The antibody covers a patch of the thiamine biosynthesis protein ThiS, from Synergistota, where an exposed loop carrying arginine and lysine lies beside a largely nonpolar stretch of strand and the start of the C-terminal tail. All structures and outcomes described here are predictions from a model, and none has been checked by experiment.

The target sequence: MIRLKIRPEYADLYGVDESSVLMPSAGETIRDYVVRSGIGKEENILPVVNNRTKPWNYSFSEGDVLEIYPMAASG

The starting Fv: VH: QVQLQQSGAELVKPGASVKLSCKASGYTFTSDLANWVRQRPEQGLEWIGWIIPDTGVIQYNEKFKGKATLTTDTSSSTAYMQLSRLTSEDSAVYFCARLDLDSNTYYWGQGTLVTVSA VL: DIVMTQSPATLSVTPGDRVSLSCRASQSINDNLHWYQQKSHESPRLLIKYASELLSGIPSRFSGSGSGSDFTLSINSVEPEDVGVYYCQNDLMGLLTFGAGTKLELK

Predicted complex (target, then binder):
């Protein structure tokens, strides 16, 4: 199973949390998940998988932990 | 071995702008974050920002927003940083540090000395 | 901003000594902590990534430990060539911050 964590900073900025969005699936790319779930815009998200920043075409593997960080431009 | 080639030293007057470059040589990153870092004498390392060459997405350190402008040319695997409205406080060595997103490893260029003098 | 605090500022040692350099984050950064060595007039050299992963080509006398907010770089037997400044670096949330450095010097 893929686990999802949304950083509080992102949740506060955009009004989303783990309970309000669909879960990612194994074999899905980060980009396809973000589009399907509506969790946010690519330009506002830094995607982190297993504590490592990953490219948007990264495909999820079983047991991955996706963490959504904001792209905080100011403040 | 990954090698990052940075542009040569700059001697400029206050108020001028300079554009620095950082090119991967002999290696093509599949996906990376191109970071820029300033080192002034006696003040250590300061992160300026990064750009994702493939998408153009940028993150700045707030301190450098308005001072630094990051761009890229993916066809030549080159990252650029323009520094504007230079003052003596901007005299430093400027490093590029590219994070390879496949290996999650930082690779550093040799640095570019920028000297701002009247 | 996450503040990285390194101690001591300067460490004077004799070859063969075991040393430990401290880096503390102002909040938890998981294992998003990297260690560098910088020698005079050189770029930083990555020694350890993600708290404990030793880079290829780095001598095995270097090691890193810790997670969360308290991290240590250890050199189990200092060599003369280890002289330089050691920096820790955080990259949590894609925001890079550096410690002020620890200068390692020989007595």

Numbering runs sequentially along each chain rather than by an antibody scheme. Antibody residues are marked HC or LC, and unmarked residues are the target's. At the outset, LC D31 and LC E53 form salt bridges with R52, HC CDR3 lies along R52 to P55, HC W50 covers L46 and M71, and LC CDR3 meets Y69. Each design is built on the reference, the best design so far, and compared with it.

We begin with L to I at HC position 101, which rests on T53 and P55, and Y to I at LC position 50, which lies against R52. Predicted binding is greatly reduced, and the model cannot place the antibody reliably. Either mutation could be responsible.

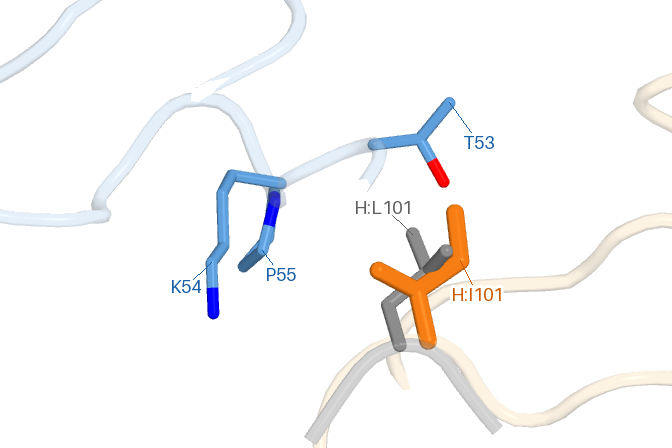
HC L to I at position 101 near T53, K54 and P55, with the old side chain gray, the new one orange and the target's residues blue. Throughout, dashed lines are the polar contacts of just the one model drawn; the text follows the consensus of the predictions, so the two can differ.

The next design changes only the tyrosine beside R52, with Y to V at LC position 50. This is a far poorer predicted binder, with no dependable binding mode. An aromatic ring offers arginine a broad face to lie on, which a short branched side chain probably cannot replace.

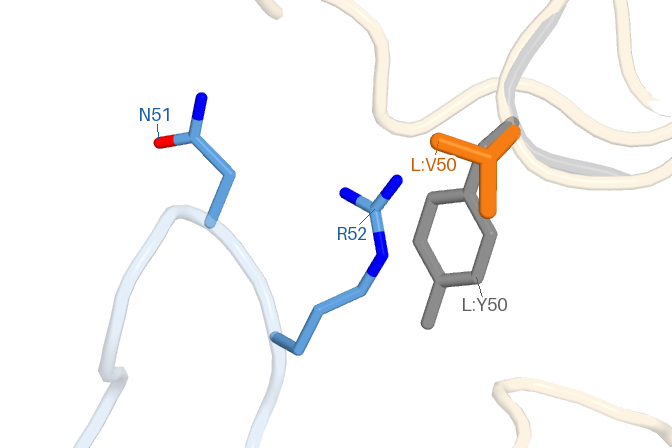
LC Y to V at position 50, overlaid on the earlier design's pose, with N51 and R52.

In HC CDR2, I to M at position 52 alters a residue with no consistent target contact. The modelled interaction gets much stronger, and this becomes the reference. The methionine reaches W56, so its longer, flexible chain seems to add nonpolar contact that isoleucine could not make.

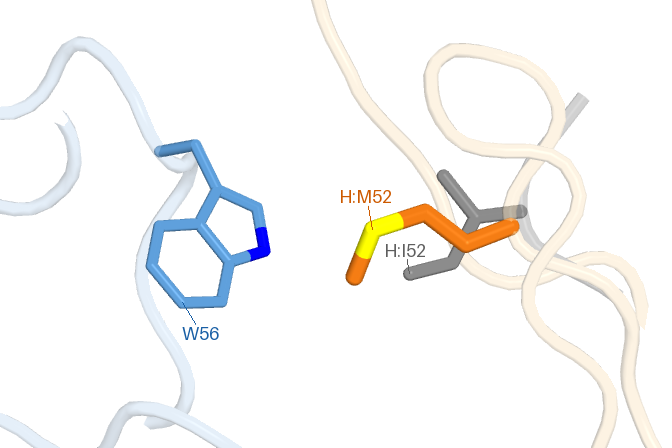
HC I to M at position 52, with W56.

L to F at HC position 101 replaces the leucine lying across T53, K54 and P55. The mutation is predicted to destabilize the complex severely. Phenylalanine touches the same residues, but HC M52 loses W56 and HC N104 loses its hydrogen bond to K54. The bulkier ring may push the neighbouring contacts apart.

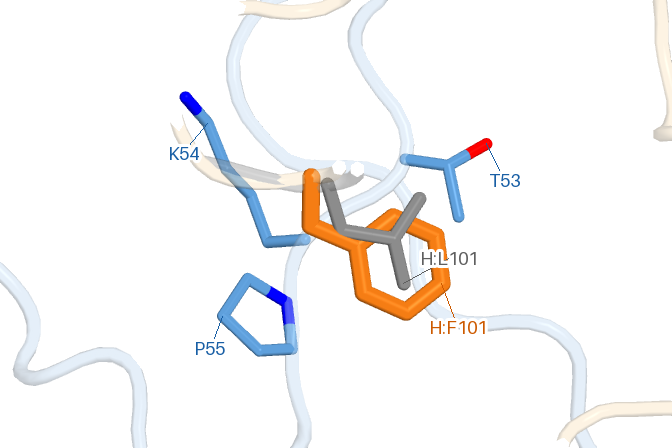
HC L to F at position 101, with T53, K54 and P55.

In LC CDR3, M to I at position 93 changes a side chain resting on Y69. Predicted binding falls sharply. Isoleucine still meets Y69, so the contacts do not explain the loss, though branching close to the backbone may suit this loop badly.

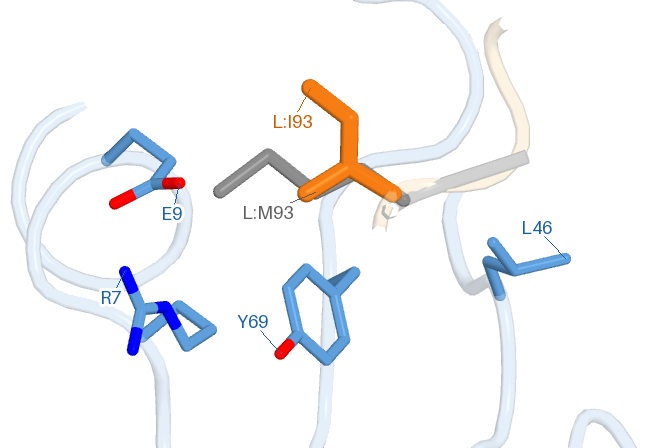
LC M to I at position 93, with R7, E9, L46 and Y69.

Two HC mutations come together: Q to I at position 59, which contacts M71, and L to N at position 101, which covers T53 to P55. By the model, this design is much less likely to bind, and its placement is uncertain. Asparagine would give up leucine's nonpolar surface, but its effect cannot be separated from the other mutation's.

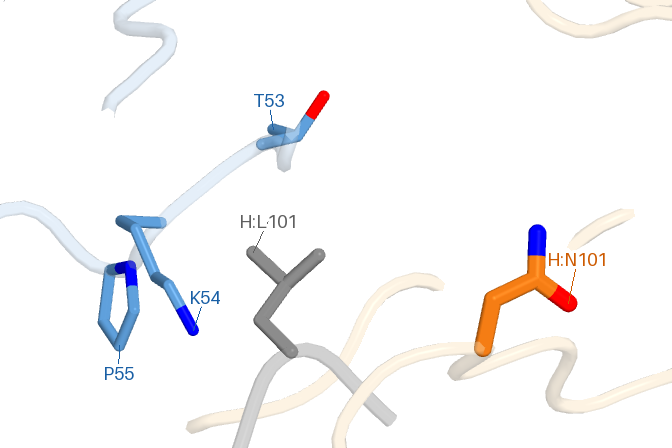
HC L to N at position 101, overlaid on the earlier design's pose, with T53, K54 and P55.

V to H at HC position 57, which touches E43 and M71, is paired with L to F at LC position 92, which only grazes Y69. The pair is predicted to stabilize the complex and is carried forward. Histidine lies against E42 and E43, phenylalanine settles on Y69, and HC Q59 and HC K65 pick up A72 and S74. A polar ring beside glutamates and an aromatic ring beside tyrosine are both plausible sources of the gain.

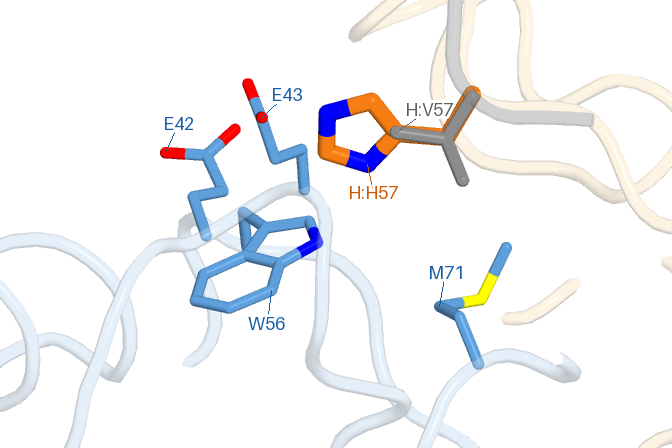
HC V to H at position 57, with E42, E43, W56 and M71.

Next come N to Q at HC position 104 and M to G at LC position 93. The asparagine contacts R52 and hydrogen-bonds to K54 and the T53 backbone, while the methionine touches E9, Y69 and P70. Predicted binding is improved, and both enter the reference. Glutamine keeps R52 and the backbone bond but drops K54, and glycine hardly reaches L46 or Y69. HC L101 also loses K54, and HC D54 loses a salt bridge to R31. These losses do not account for a gain; glycine may let its loop sit more comfortably, but neither mutation is tested alone.

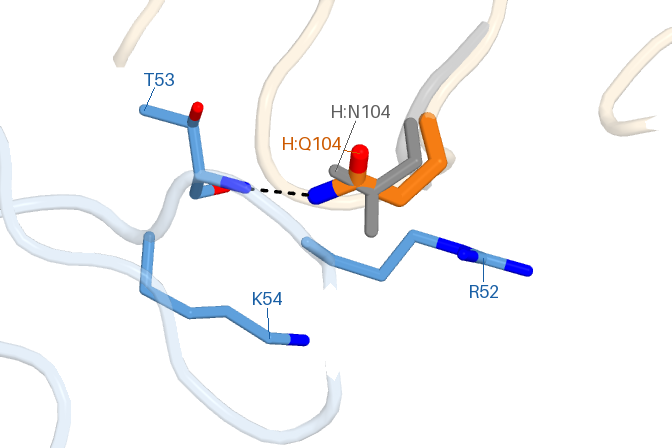
HC N to Q at position 104, with R52, T53 and K54.

Within LC CDR3, F to Y at position 92, which lies on R7 and Y69, accompanies G to I at position 93, which skims L46 and Y69. The modelled interaction gets much weaker. Isoleucine now contacts Y69, while the new tyrosine only brushes it and loses R7, as though the isoleucine crowds its neighbour out.

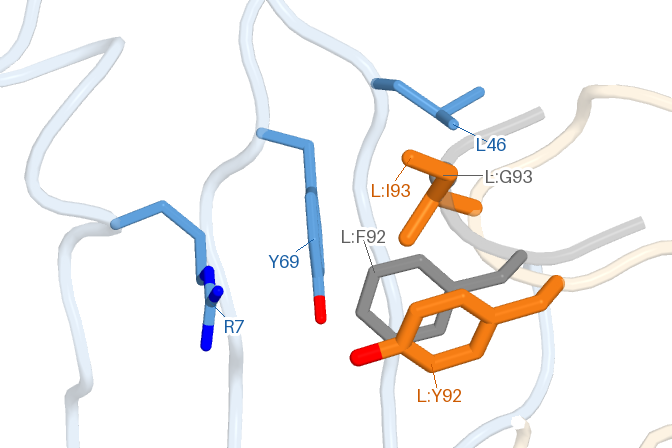
LC F to Y at position 92 and G to I at position 93, with R7, L46 and Y69.

H to Q at HC position 57 swaps the ring lying against E42 and E43. Predicted binding is essentially unchanged, so histidine stays. Glutamine hydrogen-bonds to W56 and the backbones of E42 and I45, apparently an even trade for the ring's contacts.

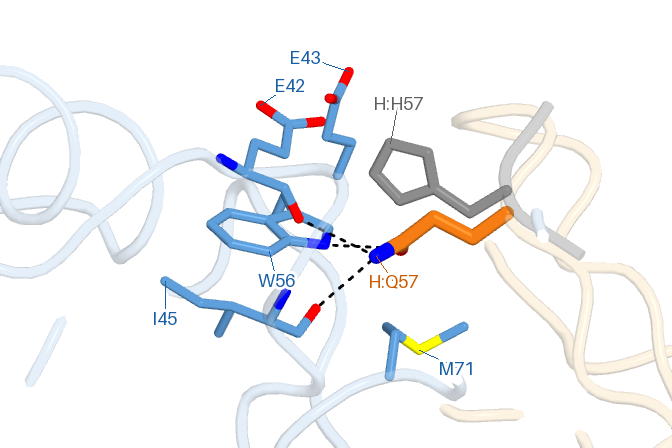
HC H to Q at position 57, with E42, E43, I45, W56 and M71.

W to Y at HC position 50, which spans L46 and M71, is combined with G to S at LC position 93, in faint contact with L46 and Y69. The result is a poorer predicted binder. Serine touches Y69 and LC N32 gains a hydrogen bond to the N51 backbone, but tyrosine reaches only M71. Either the smaller ring or the loss of glycine could be the cost.

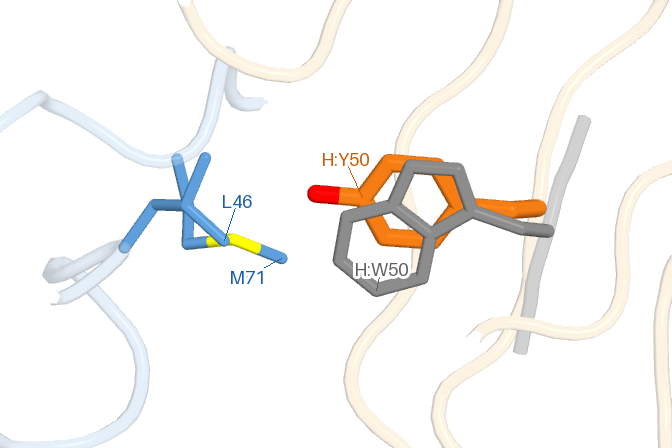
HC W to Y at position 50, with L46 and M71.

T to D at HC position 55 puts a charge where threonine lightly touches R31, E42 and W56. Predicted binding is reduced. Aspartate forms a salt bridge with R31 but also sits near E42, and that repulsion, with the cost of shedding water, probably outweighs the bridge.

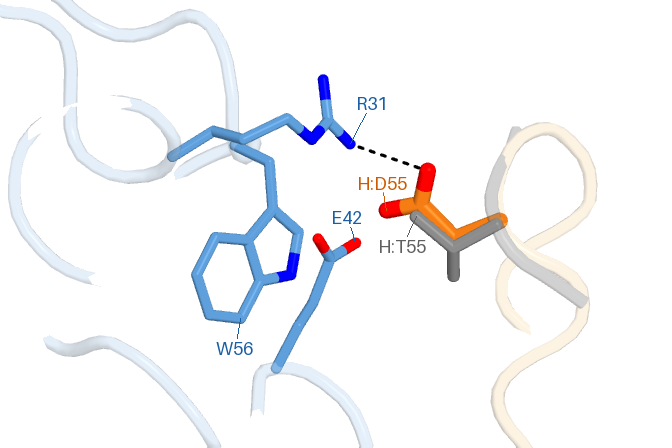
HC T to D at position 55, with R31, E42 and W56.

Another design introduces two acids: L to E at HC position 101, over T53 and P55, and F to D at LC position 92, over R7 and Y69. It is far less likely to bind, by the model, which settles on no reliable arrangement. Both mutations replace nonpolar contact with charge, and either could be at fault.

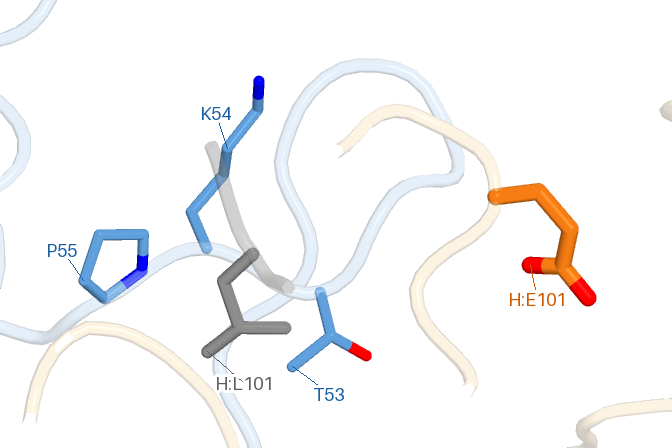
HC L to E at position 101, overlaid on the earlier design's pose, with T53, K54 and P55.

F to Y at LC position 92 now appears alone, adding a hydroxyl to the ring on R7 and Y69. The modelled interaction is about as strong as before, and the reference stands. Tyrosine keeps Y69 and hydrogen-bonds to R7, and LC N32 bonds to the N51 backbone. This points to isoleucine at LC position 93 as the problem in the earlier pairing.

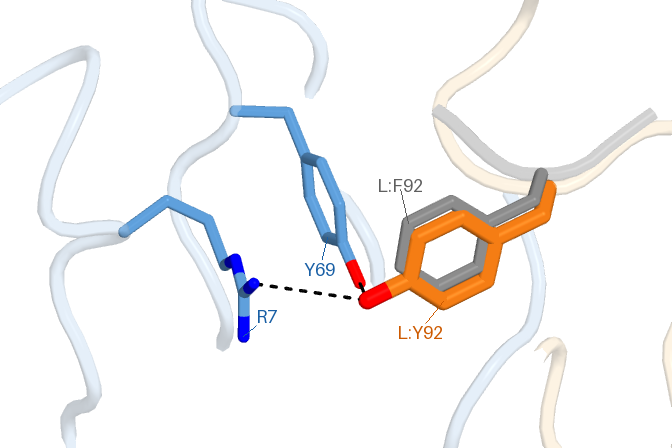
LC F to Y at position 92, with R7 and Y69.

D to L at HC position 102 removes a charge that is only just in reach of P55. Predicted binding is about the same, and the mutation is not kept. Leucine makes equally little contact, although HC D54 regains its salt bridge to R31. This side chain seems peripheral.

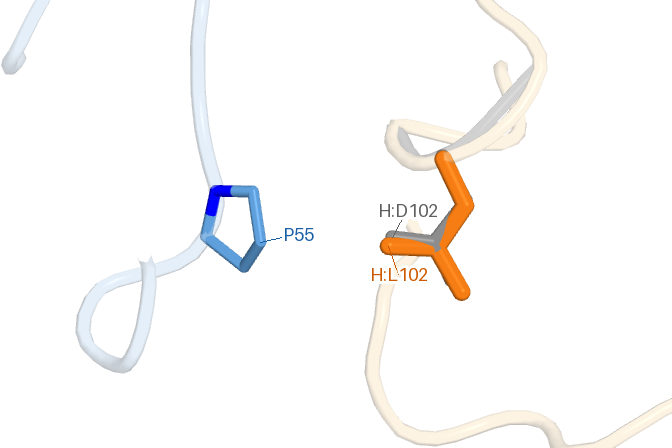
HC D to L at position 102, with P55.

I to M at HC position 58, which grazes M71, comes with G to S at LC position 94, which grazes L46. Together they are predicted to destabilize the complex strongly. Methionine remains marginal, while serine contacts L46 and hydrogen-bonds to T53. Those additions do not explain the loss; the loop may need glycine's flexibility, but the HC mutation could also contribute.

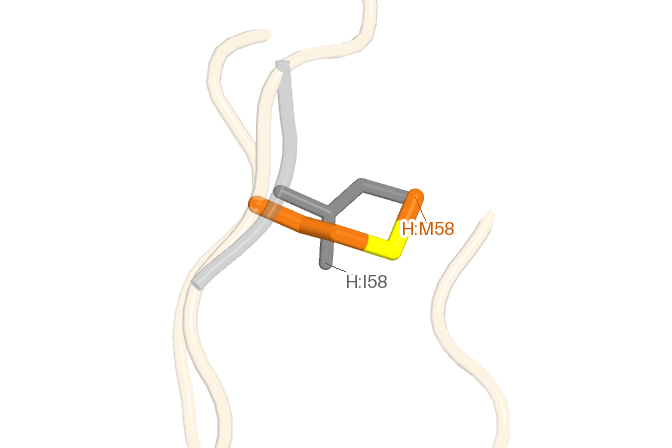
HC I to M at position 58, with no target residue close enough to be drawn.

H to Q at HC position 57, beside E42 and E43, is tried with F to E at LC position 92, on R7 and Y69. Predicted binding is effectively unchanged, and neither is adopted. Glutamine repeats its hydrogen bonds and touches M71, while glutamate lies against Y69 and hydrogen-bonds to it. An aromatic ring is apparently not essential at LC position 92.

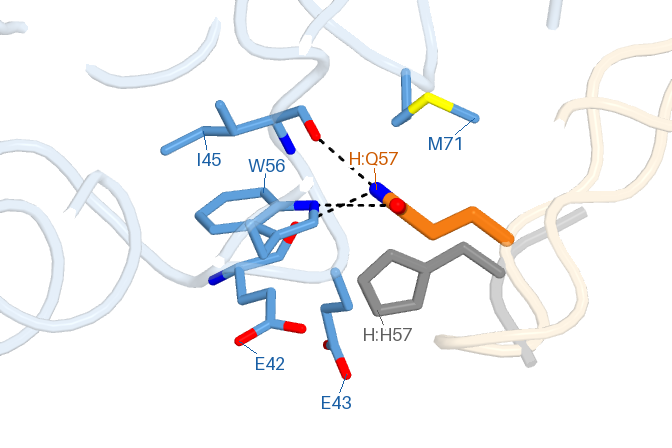
HC H to Q at position 57, with E42, E43, I45, W56 and M71.

S to M at HC position 31, which contacts P55, is joined by G to W at LC position 94, at the edge of L46. This is a much poorer predicted binder, for which the model finds no convincing docking. Both side chains grow, and either may lack room.

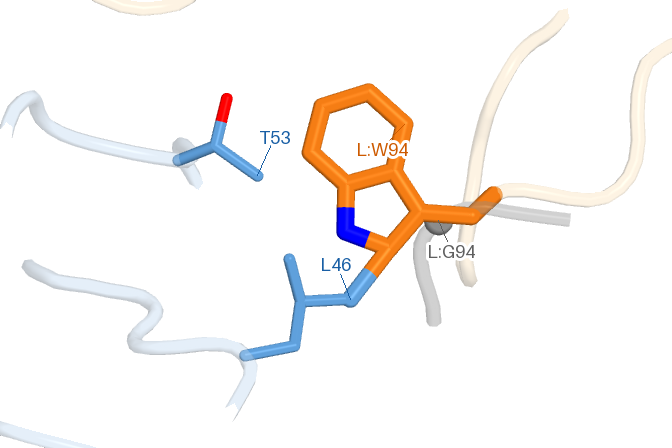
LC G to W at position 94, with L46 and T53.

The best design overall carries I to M at position 52, V to H at position 57 and N to Q at position 104 in HC, with L to F at position 92 and M to G at position 93 in LC. It is a far better predicted binder than the start, and its interface is modelled with confidence.

Its sequence: VH: QVQLQQSGAELVKPGASVKLSCKASGYTFTSDLANWVRQRPEQGLEWIGWIMPDTGHIQYNEKFKGKATLTTDTSSSTAYMQLSRLTSEDSAVYFCARLDLDSQTYYWGQGTLVTVSA VL: DIVMTQSPATLSVTPGDRVSLSCRASQSINDNLHWYQQKSHESPRLLIKYASELLSGIPSRFSGSGSGSDFTLSINSVEPEDVGVYYCQNDFGGLLTFGAGTKLELK

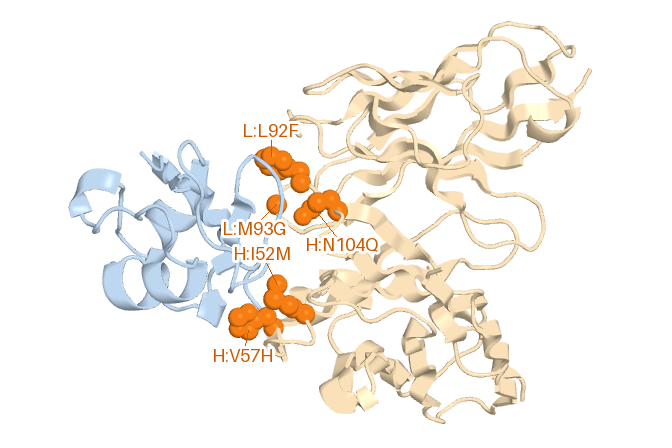
The whole final complex, with the target pale blue, the binder pale orange and the side chains that differ from the start as orange spheres.

The predictions favor a binder that surrounds R52 with the aromatic ring of LC Y50 and the acids LC D31 and LC E53, while HC Q104 bonds to the T53 backbone. They favor fitted nonpolar contacts alongside: leucine at HC position 101 on T53 and P55, methionine at HC position 52 on W56 and, less certainly, tryptophan at HC position 50 across L46 and M71. There is more latitude at HC position 57, where histidine or glutamine serves near E42, and at LC position 92, where phenylalanine, tyrosine or glutamate can meet Y69.

The model argues against a small branched residue at LC position 50, an aromatic ring at HC position 101, isoleucine at LC position 93 and an acid at HC position 55 beside E42. Glycines at LC positions 93 and 94 look safest, though that evidence comes from paired mutations. An added hydrogen bond or salt bridge is not enough by itself to improve predicted binding on this surface.